# An antibody Fv against a GIY-YIG nuclease family protein

The target, a GIY-YIG nuclease family protein from Bacteroidota: MNRTHKYFTYIITTRNIKLLYVGVTSNLKQRLIEHVTGKRGGYTQRYQCHYLLYFEEFKYIDKAIKREKELKGWSKKKKFALIQTKNPQLKFLNDEILSQ

The starting Fv: VH: QVQLVQSGGEVKKPGASVKVSCKASGYIDDNDYYSWVRQAPGQGLEWMGWINENIDLINYEQKFQGRVTMTTDTSTGTAYMELRSLTSDDTAVYYCARRENDMRTFTTRYGMDVWGQGTTVTVSS VL: DIQLTQSPDSLAVSLGERATINCKSSQSLLNTLVNKFYLAWYQQKPGQPPKLLIYWASTRASGVPDRFSGSGSGTDFTLTISSLQAEDVAVYYCQQTVTINSTFGGGTKVDIK

The predicted pose of the binder on its target:
């Protein structure tokens, strides 16, 4: 397949929006399915962290990874401030992505 | 299903305060977004603000900033809206509302689909 | 600050005929993250709280009859009742959820002619 690759840095949360997880993927739709089914395991499975709040698209993986590391170093308050620039009411975006 | 039951109607004098309660039953989701909307007699819906204290988010519409306080009590599943310094222009039905998450699709419904019955506040001049 | 202007203020329609309600916003209601228009429609009958009909401009909420449809893009949106029924007599409101604090339109009263 000779399609242009896209990479995503994303933020998912628990149902009560108390915990935030930052990840990177080349396929956001598939990754959200994996989080829901528990195939990723670990932190996101243990805390039922499945709900998408935010993402950014990159052409190059190294930029997505750099952004992921940057966001992981931010306070929770700073992450919410970023999220609210594009998702002001903190809606779960899963269906919008999964319906594409 | 979640139901929202509000406190009874109140009659107030100008300058007083009112505190309306909104009790959730049937479900207690500790990520509760409560919105408050009012409707003056014969008028349309007016957004007042919303709150989710679980994540320290409280947003008041500018018109009400400084006069309104919204709180929640997660132990009782109750939301509160207090409006101070009442005038006759504050005579209205006050609604609390929530948006529900669809657990199957993990999607927030993008409208308020659970509403309280309304609380009539009358401010006599 | 997004303002929503509904037209007309009131509308009288014969049973079985089409009712059309417009909502115009002062700014685009496109959420650029997910490319959805964050506009909802509500129905409010006398003495009752509002009931959600439509979200994402065109998606019917669960249990809403097929005669209700939403359309539009950008700043111009329409609620259509394809065949008005007696139980559809109500006031209809649009709402935007693009900004932190939401905004409602002024409402459109629909009556039977």
């Amino acid at each position: 397949m000779n399609r242009t690759h896209k990479y995503f840095t994303y933020i998912i949360t628990t149902r009560n929006i108390k915990l935030l997880y930052v990840g990177v993927t080349s396929n956001l739709k598939q990754r959200l399915i994996e989080h829901v089914t528990g195939k990723r395991g670990g932190y996101t499975q243990r805390y039922q962290c499945h709900y998408l709040l935010y993402f950014e698209e990159f052409k190059y993986i190294d930029k997505a990874i750099k952004r992921e590391k940057e966001l992981k170093g931010w306070s929770k308050k700073k992450k919410f401030a970023l999220i609210q620039t594009k998702n002001p009411q903190l809606k779960f975006l899963n269906d919008e992505i999964l319906s594409q | 299903q979640v139901q929202l039951v509000q406190s009874g109607g109140e009659v107030k004098k100008p300058g007083a305060s009112v505190k309306v309660s909104c009790k959730a039953s049937g479900y207690i989701d500790d990520n509760d977004y409560y919105s408050w909307v009012r409707q003056a007699p014969g008028q349309g819906l007016e957004w007042m603000g919303w709150i989710n204290e679980n994540i320290d988010l409280i947003n008041y519409e500018q018109k009400f900033q400084g006069r309104v306080t919204m709180t929640t009590d997660t132990s009782t599943g109750t939301a509160y809206m207090e409006l101070r310094s009442l005038t006759s222009d504050d005579t209205a039905v006050y609604y609390c509302a929530r948006r529900e998450n669809d657990m199957r699709t993990f999607t927030t419904r993008y409208g308020m689909d659970v509403w309280g019955q309304g609380t009539t506040v009358t401010v006599s001049s | 600050d997004i303002q929503l202007t509904q037209s007309p203020d009131s509308l009288a329609v014969s049973l079985g005929e089409r009712a059309t309600i417009n909502c115009k916003s002062s700014q685009s209601l496109l959420n650029t993250l997910v490319n959805k228009f964050y506009l909802a429609w509500y129905q409010q009958k006398p003495g009752q709280p509002p009931k959600l009909l439509i979200y994402w401009a065109s998606t019917r909420a669960s249990g809403v009859p097929d005669r209700f449809s939403g359309s539009g893009s950008g700043t111009d949106f329409t609620l259509t009742i394809s065949s008005l029924q007696a139980e559809d007599v109500a006031v209809y409101y649009c709402q935007q959820t693009v900004t932190i604090n939401s905004t409602f339109g002024g409402g459109t009263k629909v009556d039977i002619k």

Binder residues carry the prefix HC (heavy chain) or LC (light chain), and residues without a prefix belong to the target. Numbering is sequential along each chain and follows no antibody scheme. All structures and outcomes here come from computation, not from experiment.

The site centres on the target's C-terminal stretch, where a loop containing Q89, L90, K91, F92 and L93 leads into a helix bearing the acidic D95 and E96. At the start, CDR-H3 and the light-chain loops share this stretch. CDR-H1 and CDR-H2 meet the loop from R15 to K18, HC F106 lies against V36, H50 and Y51, and LC L33 reaches Y54 and F55. Each step mutates the incumbent, the best design so far, and is compared with it.

Step 1. The HC D32→N variant is examined for binding, and the prediction is a gain over the starting design. Neither side chain at this CDR-H1 position holds a steady contact with the target, so removing the charge presumably acts indirectly. HC N54 gains a hydrogen bond to the N16 backbone and LC S102 gains one to Q89, while HC D29 loses its salt bridge with R15 and HC D30 leaves N16. The mutation is carried forward.

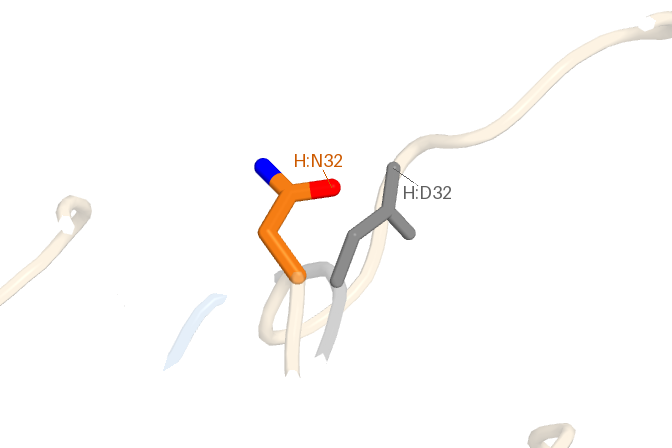
Close-up of HC D32→N, with no target residue near enough to draw; close-ups show the old side chain in gray, the new one in orange and target residues in blue. Dashes in these pictures mark polar contacts in a single prediction; the text follows the consensus of the predictions, so the two can differ.

Step 2. HC Y33→F + LC V34→T + LC Y38→D leaves the Fv a weaker predicted binder. HC F33 covers I17 and L90 as the tyrosine did. In CDR-L1, the more polar LC T34 keeps E96 but loses L93, and LC D38 trades packing on K91 and a hydrogen bond to E96 for a salt bridge with K91. LC N31 also releases the K86 backbone. The new ion pair apparently does not repay these losses.

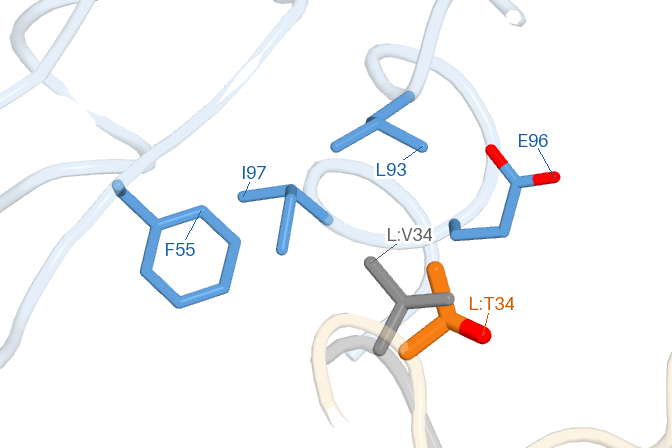
LC V34→T with target F55, L93, E96 and I97.

Step 3. Introduced into the incumbent, HC Y33→W + HC T107→E gives a computed affinity that is compromised. HC W33 retains I17 and L90. In CDR-H3, HC E107 gives up the threonine's hydrogen bond to the F92 backbone and sets a carboxylate beside D95. Repulsion between the acids is a plausible cause, although the tryptophan may contribute.

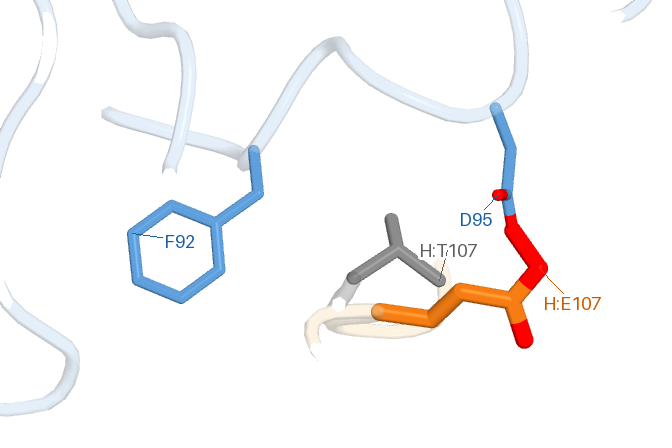
HC T107→E with target F92 and D95.

Step 4. For HC L57→R + LC N31→D, modelled binding shows a large loss relative to the incumbent. HC R57, in CDR-H2, replaces packing against Q84 with a hydrogen bond. LC D31 loses the asparagine's bond to the K86 backbone, LC L33 slips off Y54, and LC I100 and LC S102 lose their bonds to Q89. Aspartate cannot donate a hydrogen bond as an amide does, which may loosen CDR-L1.

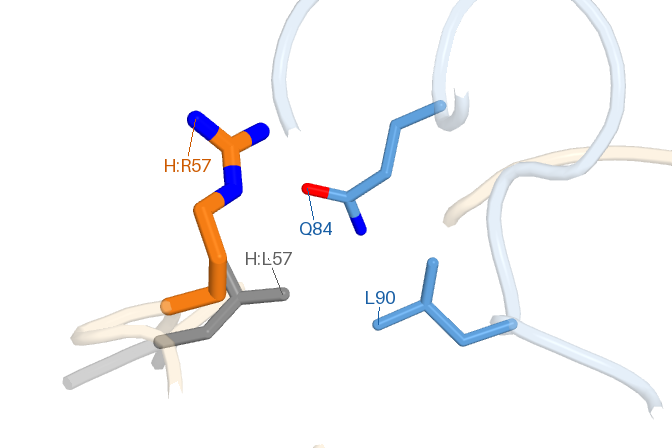
HC L57→R with target Q84 and L90.

Step 5. HC F106→Y + HC T108→V is predicted to leave a weaker binder. Both CDR-H3 positions keep their partners: HC Y106 rests on V36, H50 and Y51, and HC V108 on F92. One position gains a hydroxyl and the other loses one, yet the only contact to disappear is the bond from LC S102 to Q89. The local contacts do not explain the result.

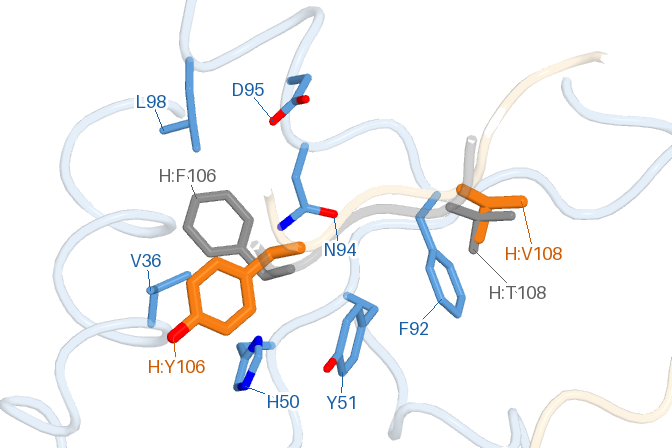
HC F106→Y + HC T108→V with target V36, H50, Y51, F92, N94 and D95.

Step 6. On its own, HC T108→I lowers the expected affinity. Isoleucine lies against F92 as threonine does, and LC S102 again loses Q89. This isolated mutation suggests that a more hydrophobic β-branched side chain is a poor substitute for threonine here, even beside an aromatic ring, and the valine of step 5 fits that reading.

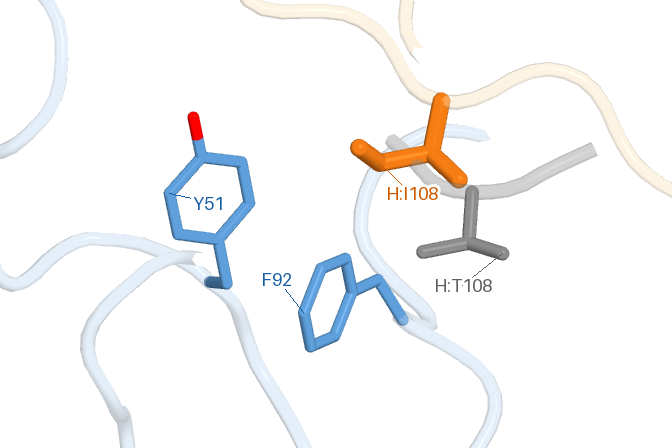
HC T108→I with target Y51 and F92.

Step 7. Binding is modelled for LC L33→V + LC T97→G, and the result is a large loss. The shorter LC V33 keeps F55 and K86 but no longer reaches Y54 or L93. In CDR-L3, LC G97 has no side chain to bond to K91 and only grazes P88 and Q89. HC Y110 also loses its hold on the F92 backbone and E96. Both truncations remove contacts, and their costs cannot be separated.

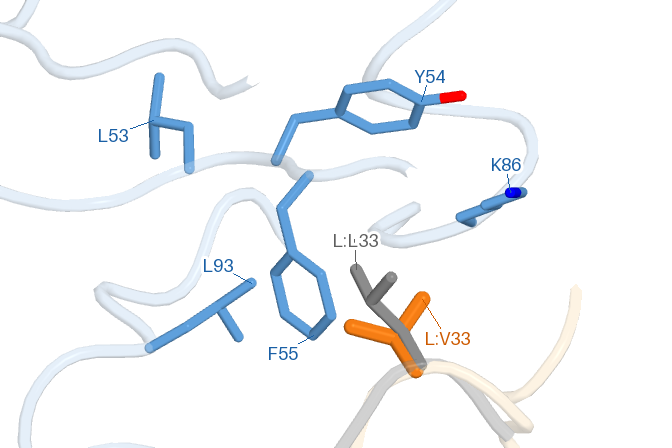
LC L33→V with target L53, Y54, F55, K86 and L93.

Step 8. HC Y110→N + LC W56→R + LC T97→S makes the Fv a stronger predicted binder. In CDR-L2, where tryptophan simply lay against D95 and E96, LC R56 forms salt bridges with both. HC N110 keeps K91 but gives up the tyrosine's bonds to F92 and E96, while HC T108 gains a backbone-to-backbone bond with F92. LC S97 preserves a hydroxyl and the bond to K91. Charge complementarity is an attractive explanation, though no mutation is isolated. All three are carried forward.

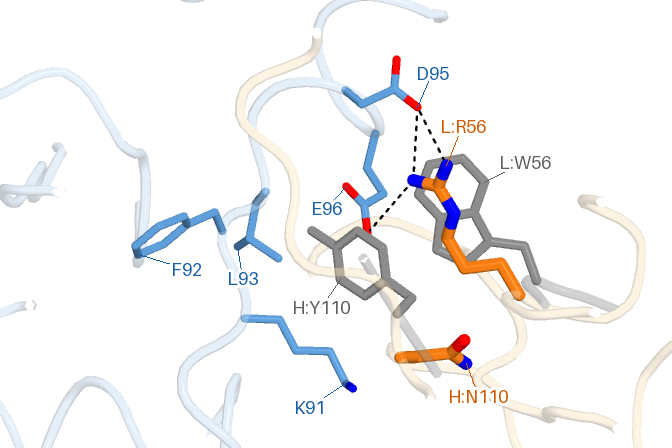
HC Y110→N + LC W56→R with target K91, F92, L93, D95 and E96.

Step 9. With HC N54→Y + HC T108→R + LC L33→I, computed affinity is severely compromised. No reliable bound arrangement emerges, so the new contacts are unknown. In the incumbent, HC N54 bonds to the N16 backbone, HC T108 bonds to the F92 backbone beside K91, and LC L33 sits among Y54, F55, K86 and L93. An arginine near K91 could be unfavorable, but three separate parts of the interface change at once.

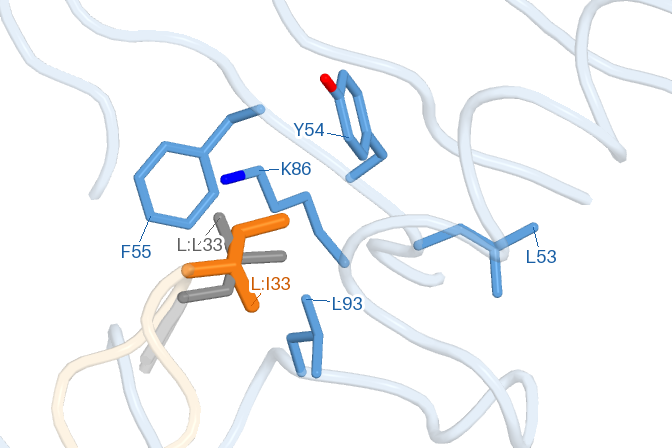
LC L33→I with target L53, Y54, F55, K86 and L93.

Step 10. When HC F106→H + HC N110→S is examined for binding, the prediction is a gain over the incumbent. HC H106 keeps the ring's contacts with V36, H50, Y51 and N94 and adds a hydrogen bond to H50. HC S110 still touches K91, while LC L33 loses L93. Imidazole seems well suited to this partly polar patch, although the serine may share the credit. Both mutations are carried forward.

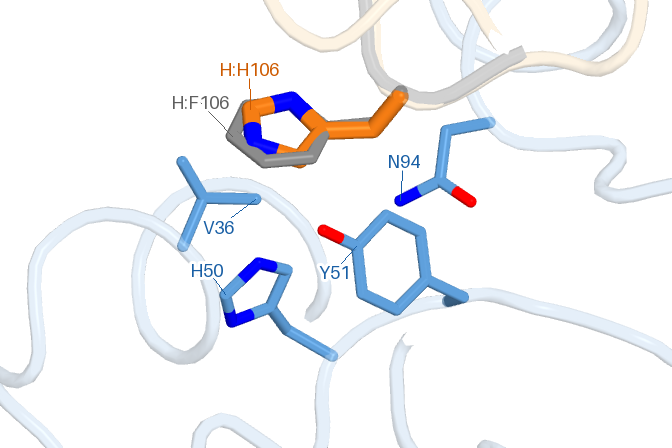
HC F106→H with target V36, H50, Y51 and N94.

Step 11. HC Y33→R + LC T99→S leaves a binder predicted to be about equally good. HC Y33 only brushes Q89 in the incumbent, whereas arginine lies against it and bonds to its backbone. LC S99 keeps its bond to Q89, which uses the binder's main chain. HC N31 gains I17, but HC D30 loses a salt bridge with R15. The changes may cancel, and the incumbent stays.

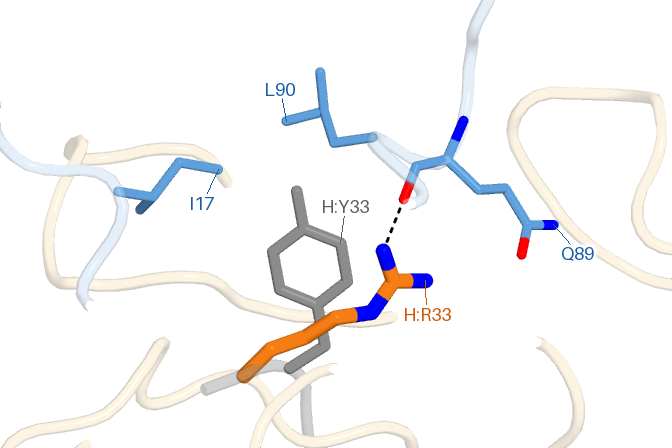
HC Y33→R with target I17, Q89 and L90.

Step 12. Introduced together, HC I55→R + LC Y38→S sharply reduces the expected affinity. HC I55 rests on the hydrophobic I17 and F80, where arginine finds no lasting partner. LC S38 scarcely reaches K91 and loses the bond to E96, and HC T107 exchanges its bonds to F92 and E96 for one to the D95 backbone. Each mutation removes packing, so either could be responsible.

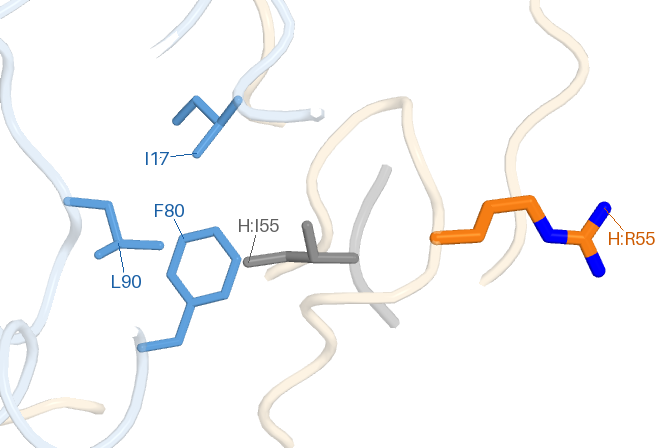
HC I55→R with target I17, F80 and L90.

Step 13. Computed binding for HC T108→E + LC S97→Q shows a large loss relative to the incumbent. HC E108 holds none of the threonine's contacts with K91 and F92, and HC R99 and HC T107 lose their bonds to the backbone of L90 and F92, respectively. LC Q97 still bonds to K91, though no longer through its own main chain. The likelier cause is that glutamate, near the acidic helix, unseats CDR-H3.

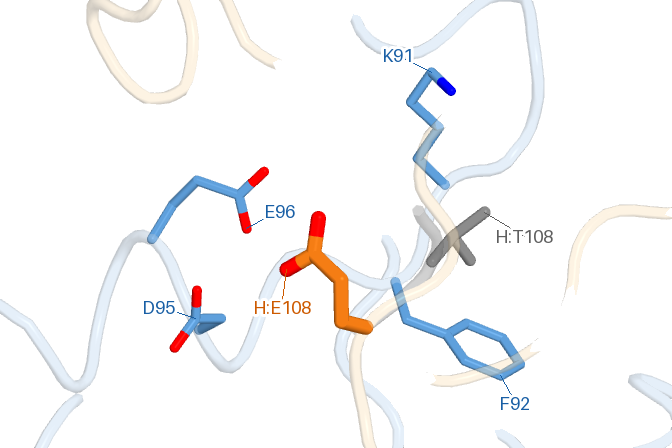
HC T108→E with target K91, F92, D95 and E96.

Step 14. HC N101→F + HC T108→S leaves predicted binding about as strong as before. HC F101 retains F92 and extends to Y51. HC S108 keeps a hydrogen bond to the F92 backbone but sheds the threonine's packing and main-chain pairing. Elsewhere HC S110 gains a bond to K91, and HC D30 loses its salt bridge with R15. Added aromatic contact may offset the losses, and neither mutation is kept.

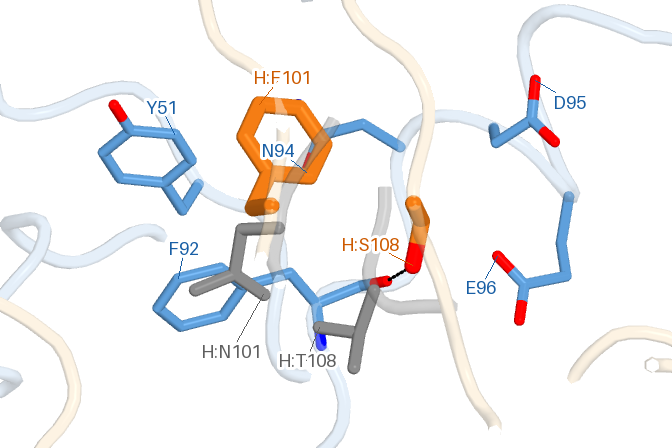
HC N101→F + HC T108→S with target Y51, F92, N94, D95 and E96, the old binder laid onto the new pose.

Step 15. Placed in the incumbent, HC N101→I + LC L33→I gives a modelled affinity that is compromised. HC I101 stays on F92, and LC I33 adds L93 to the leucine's partners. However, HC R99 loses its bond to the L90 backbone and HC T108 comes away from K91. The β-branched replacements may shift the fit of CDR-H3, but their own contacts reveal no defect.

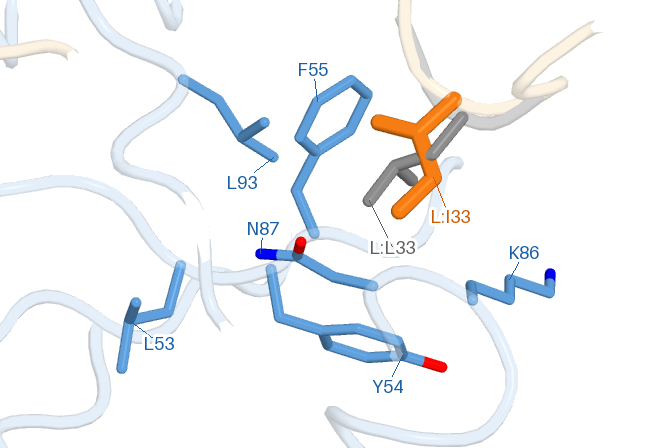
LC L33→I with target L53, Y54, F55, K86, N87 and L93.

Step 16. Binding is computed for HC Y33→R + HC T107→I + LC T99→S, and the result is approximate parity with the incumbent. HC R33 touches I17 and bonds to the backbone of Q89 and L90, while HC R99 releases L90. HC I107 stays against D95 but lacks the hydroxyl to bond to F92 and E96, and LC S99 keeps Q89. Bonds gained in one loop plausibly balance those lost in another. The incumbent stays.

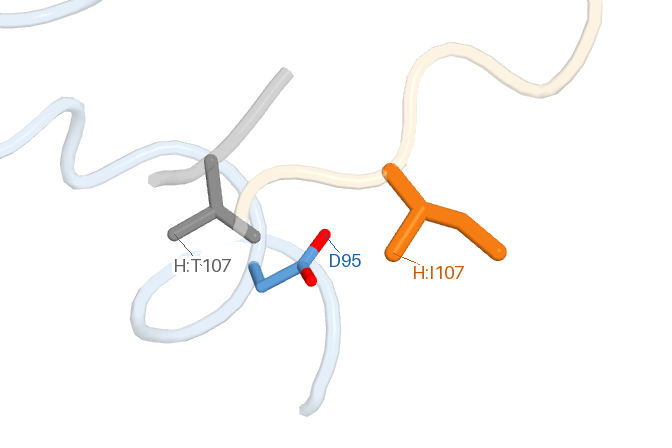
HC T107→I with target D95, the old binder laid onto the new pose.

Step 17. HC N54→I + HC T108→Y yields a binder expected to be about as good as the incumbent. HC I54 keeps K18 without bonding to N16. HC Y108 lies against F92 but loses the bonds to its backbone, and HC T107 loses its bonds to F92 and E96. New contacts from HC S110 to K91 and LC Y38 to E96 may compensate in part. Bulk alone is evidently tolerable at HC 108, but neither mutation is kept.

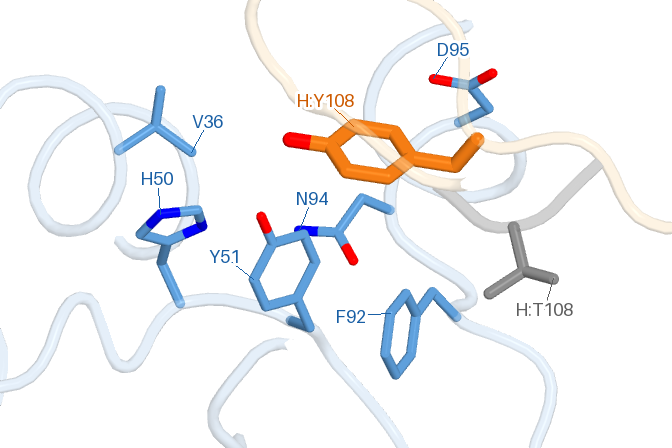
HC T108→Y with target V36, H50, Y51, F92, N94 and D95, the old binder laid onto the new pose.

Step 18. Introducing HC I55→F + LC N101→Y lowers the predicted affinity. HC F55 keeps I17 and F80 and adds L90, while LC Y101 in CDR-L3, like the asparagine, hardly meets Q89. Both side chains grow and no contact is lost, so the contacts leave this outcome unexplained.

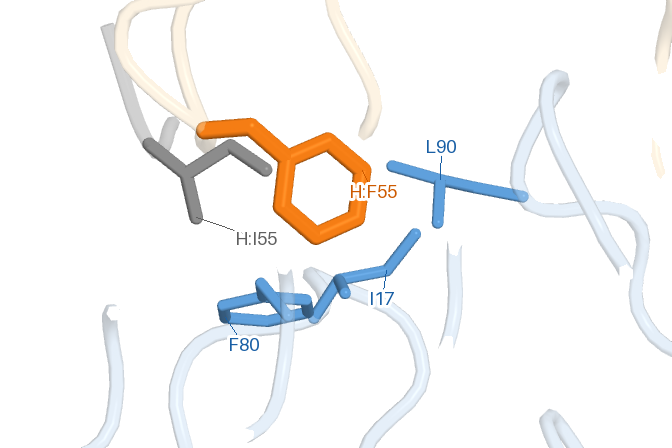
HC I55→F with target I17, F80 and L90.

The best design overall is that of step 10, which is predicted to bind far better than the start. It carries HC D32→N + HC F106→H + HC Y110→S + LC W56→R + LC T97→S.

Its sequence: VH: QVQLVQSGGEVKKPGASVKVSCKASGYIDDNNYYSWVRQAPGQGLEWMGWINENIDLINYEQKFQGRVTMTTDTSTGTAYMELRSLTSDDTAVYYCARRENDMRTHTTRSGMDVWGQGTTVTVSS VL: DIQLTQSPDSLAVSLGERATINCKSSQSLLNTLVNKFYLAWYQQKPGQPPKLLIYRASTRASGVPDRFSGSGSGTDFTLTISSLQAEDVAVYYCQQSVTINSTFGGGTKVDIK

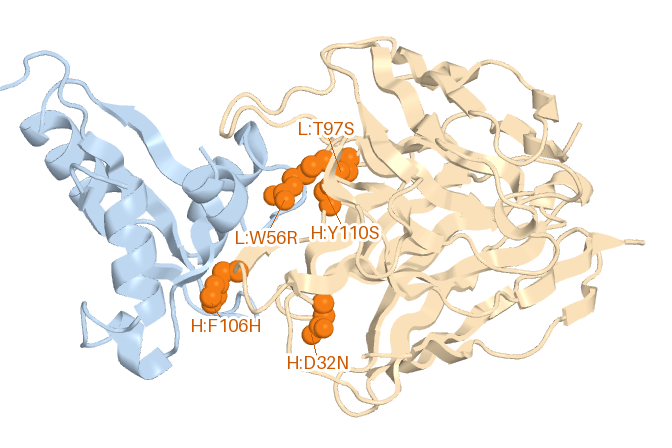
The whole final complex, with the target in pale blue, the binder in pale orange and the side chains that differ from the start as orange spheres.

The predictions favor a binder that follows the target from Q89 to E96 with hydrogen bonds, many of them to the backbone. HC R99, HC T107 and HC T108 serve this role, supported by a small hydroxyl side chain at LC 97 for K91 and a tyrosine at LC 38 spanning K91 and E96. The favored combinations put arginine at LC 56 opposite D95 and E96, a small polar residue at HC 110, and a ring able to bond to H50 at HC 106. Away from this stretch, they retain isoleucine at HC 55 against I17 and F80, leucine at LC 33 against Y54 and F55, and an amide at LC 31 for the K86 backbone. Asparagine is preferred to aspartate at HC 32, despite making no steady contact.

The predictions disfavor designs with new acids at HC 107, HC 108, LC 31 or LC 38, with truncated light-chain contact residues at LC 33 or LC 38 or glycine at LC 97, or with arginine or phenylalanine at HC 55. At HC 108, serine and tyrosine appear in designs that hold level, whereas valine, isoleucine and arginine appear in designs that fall back. Added hydrophobic contact does not reliably improve predicted binding. Only HC D32→N and HC T108→I are tested alone, so the other preferences are inferences from combined mutations.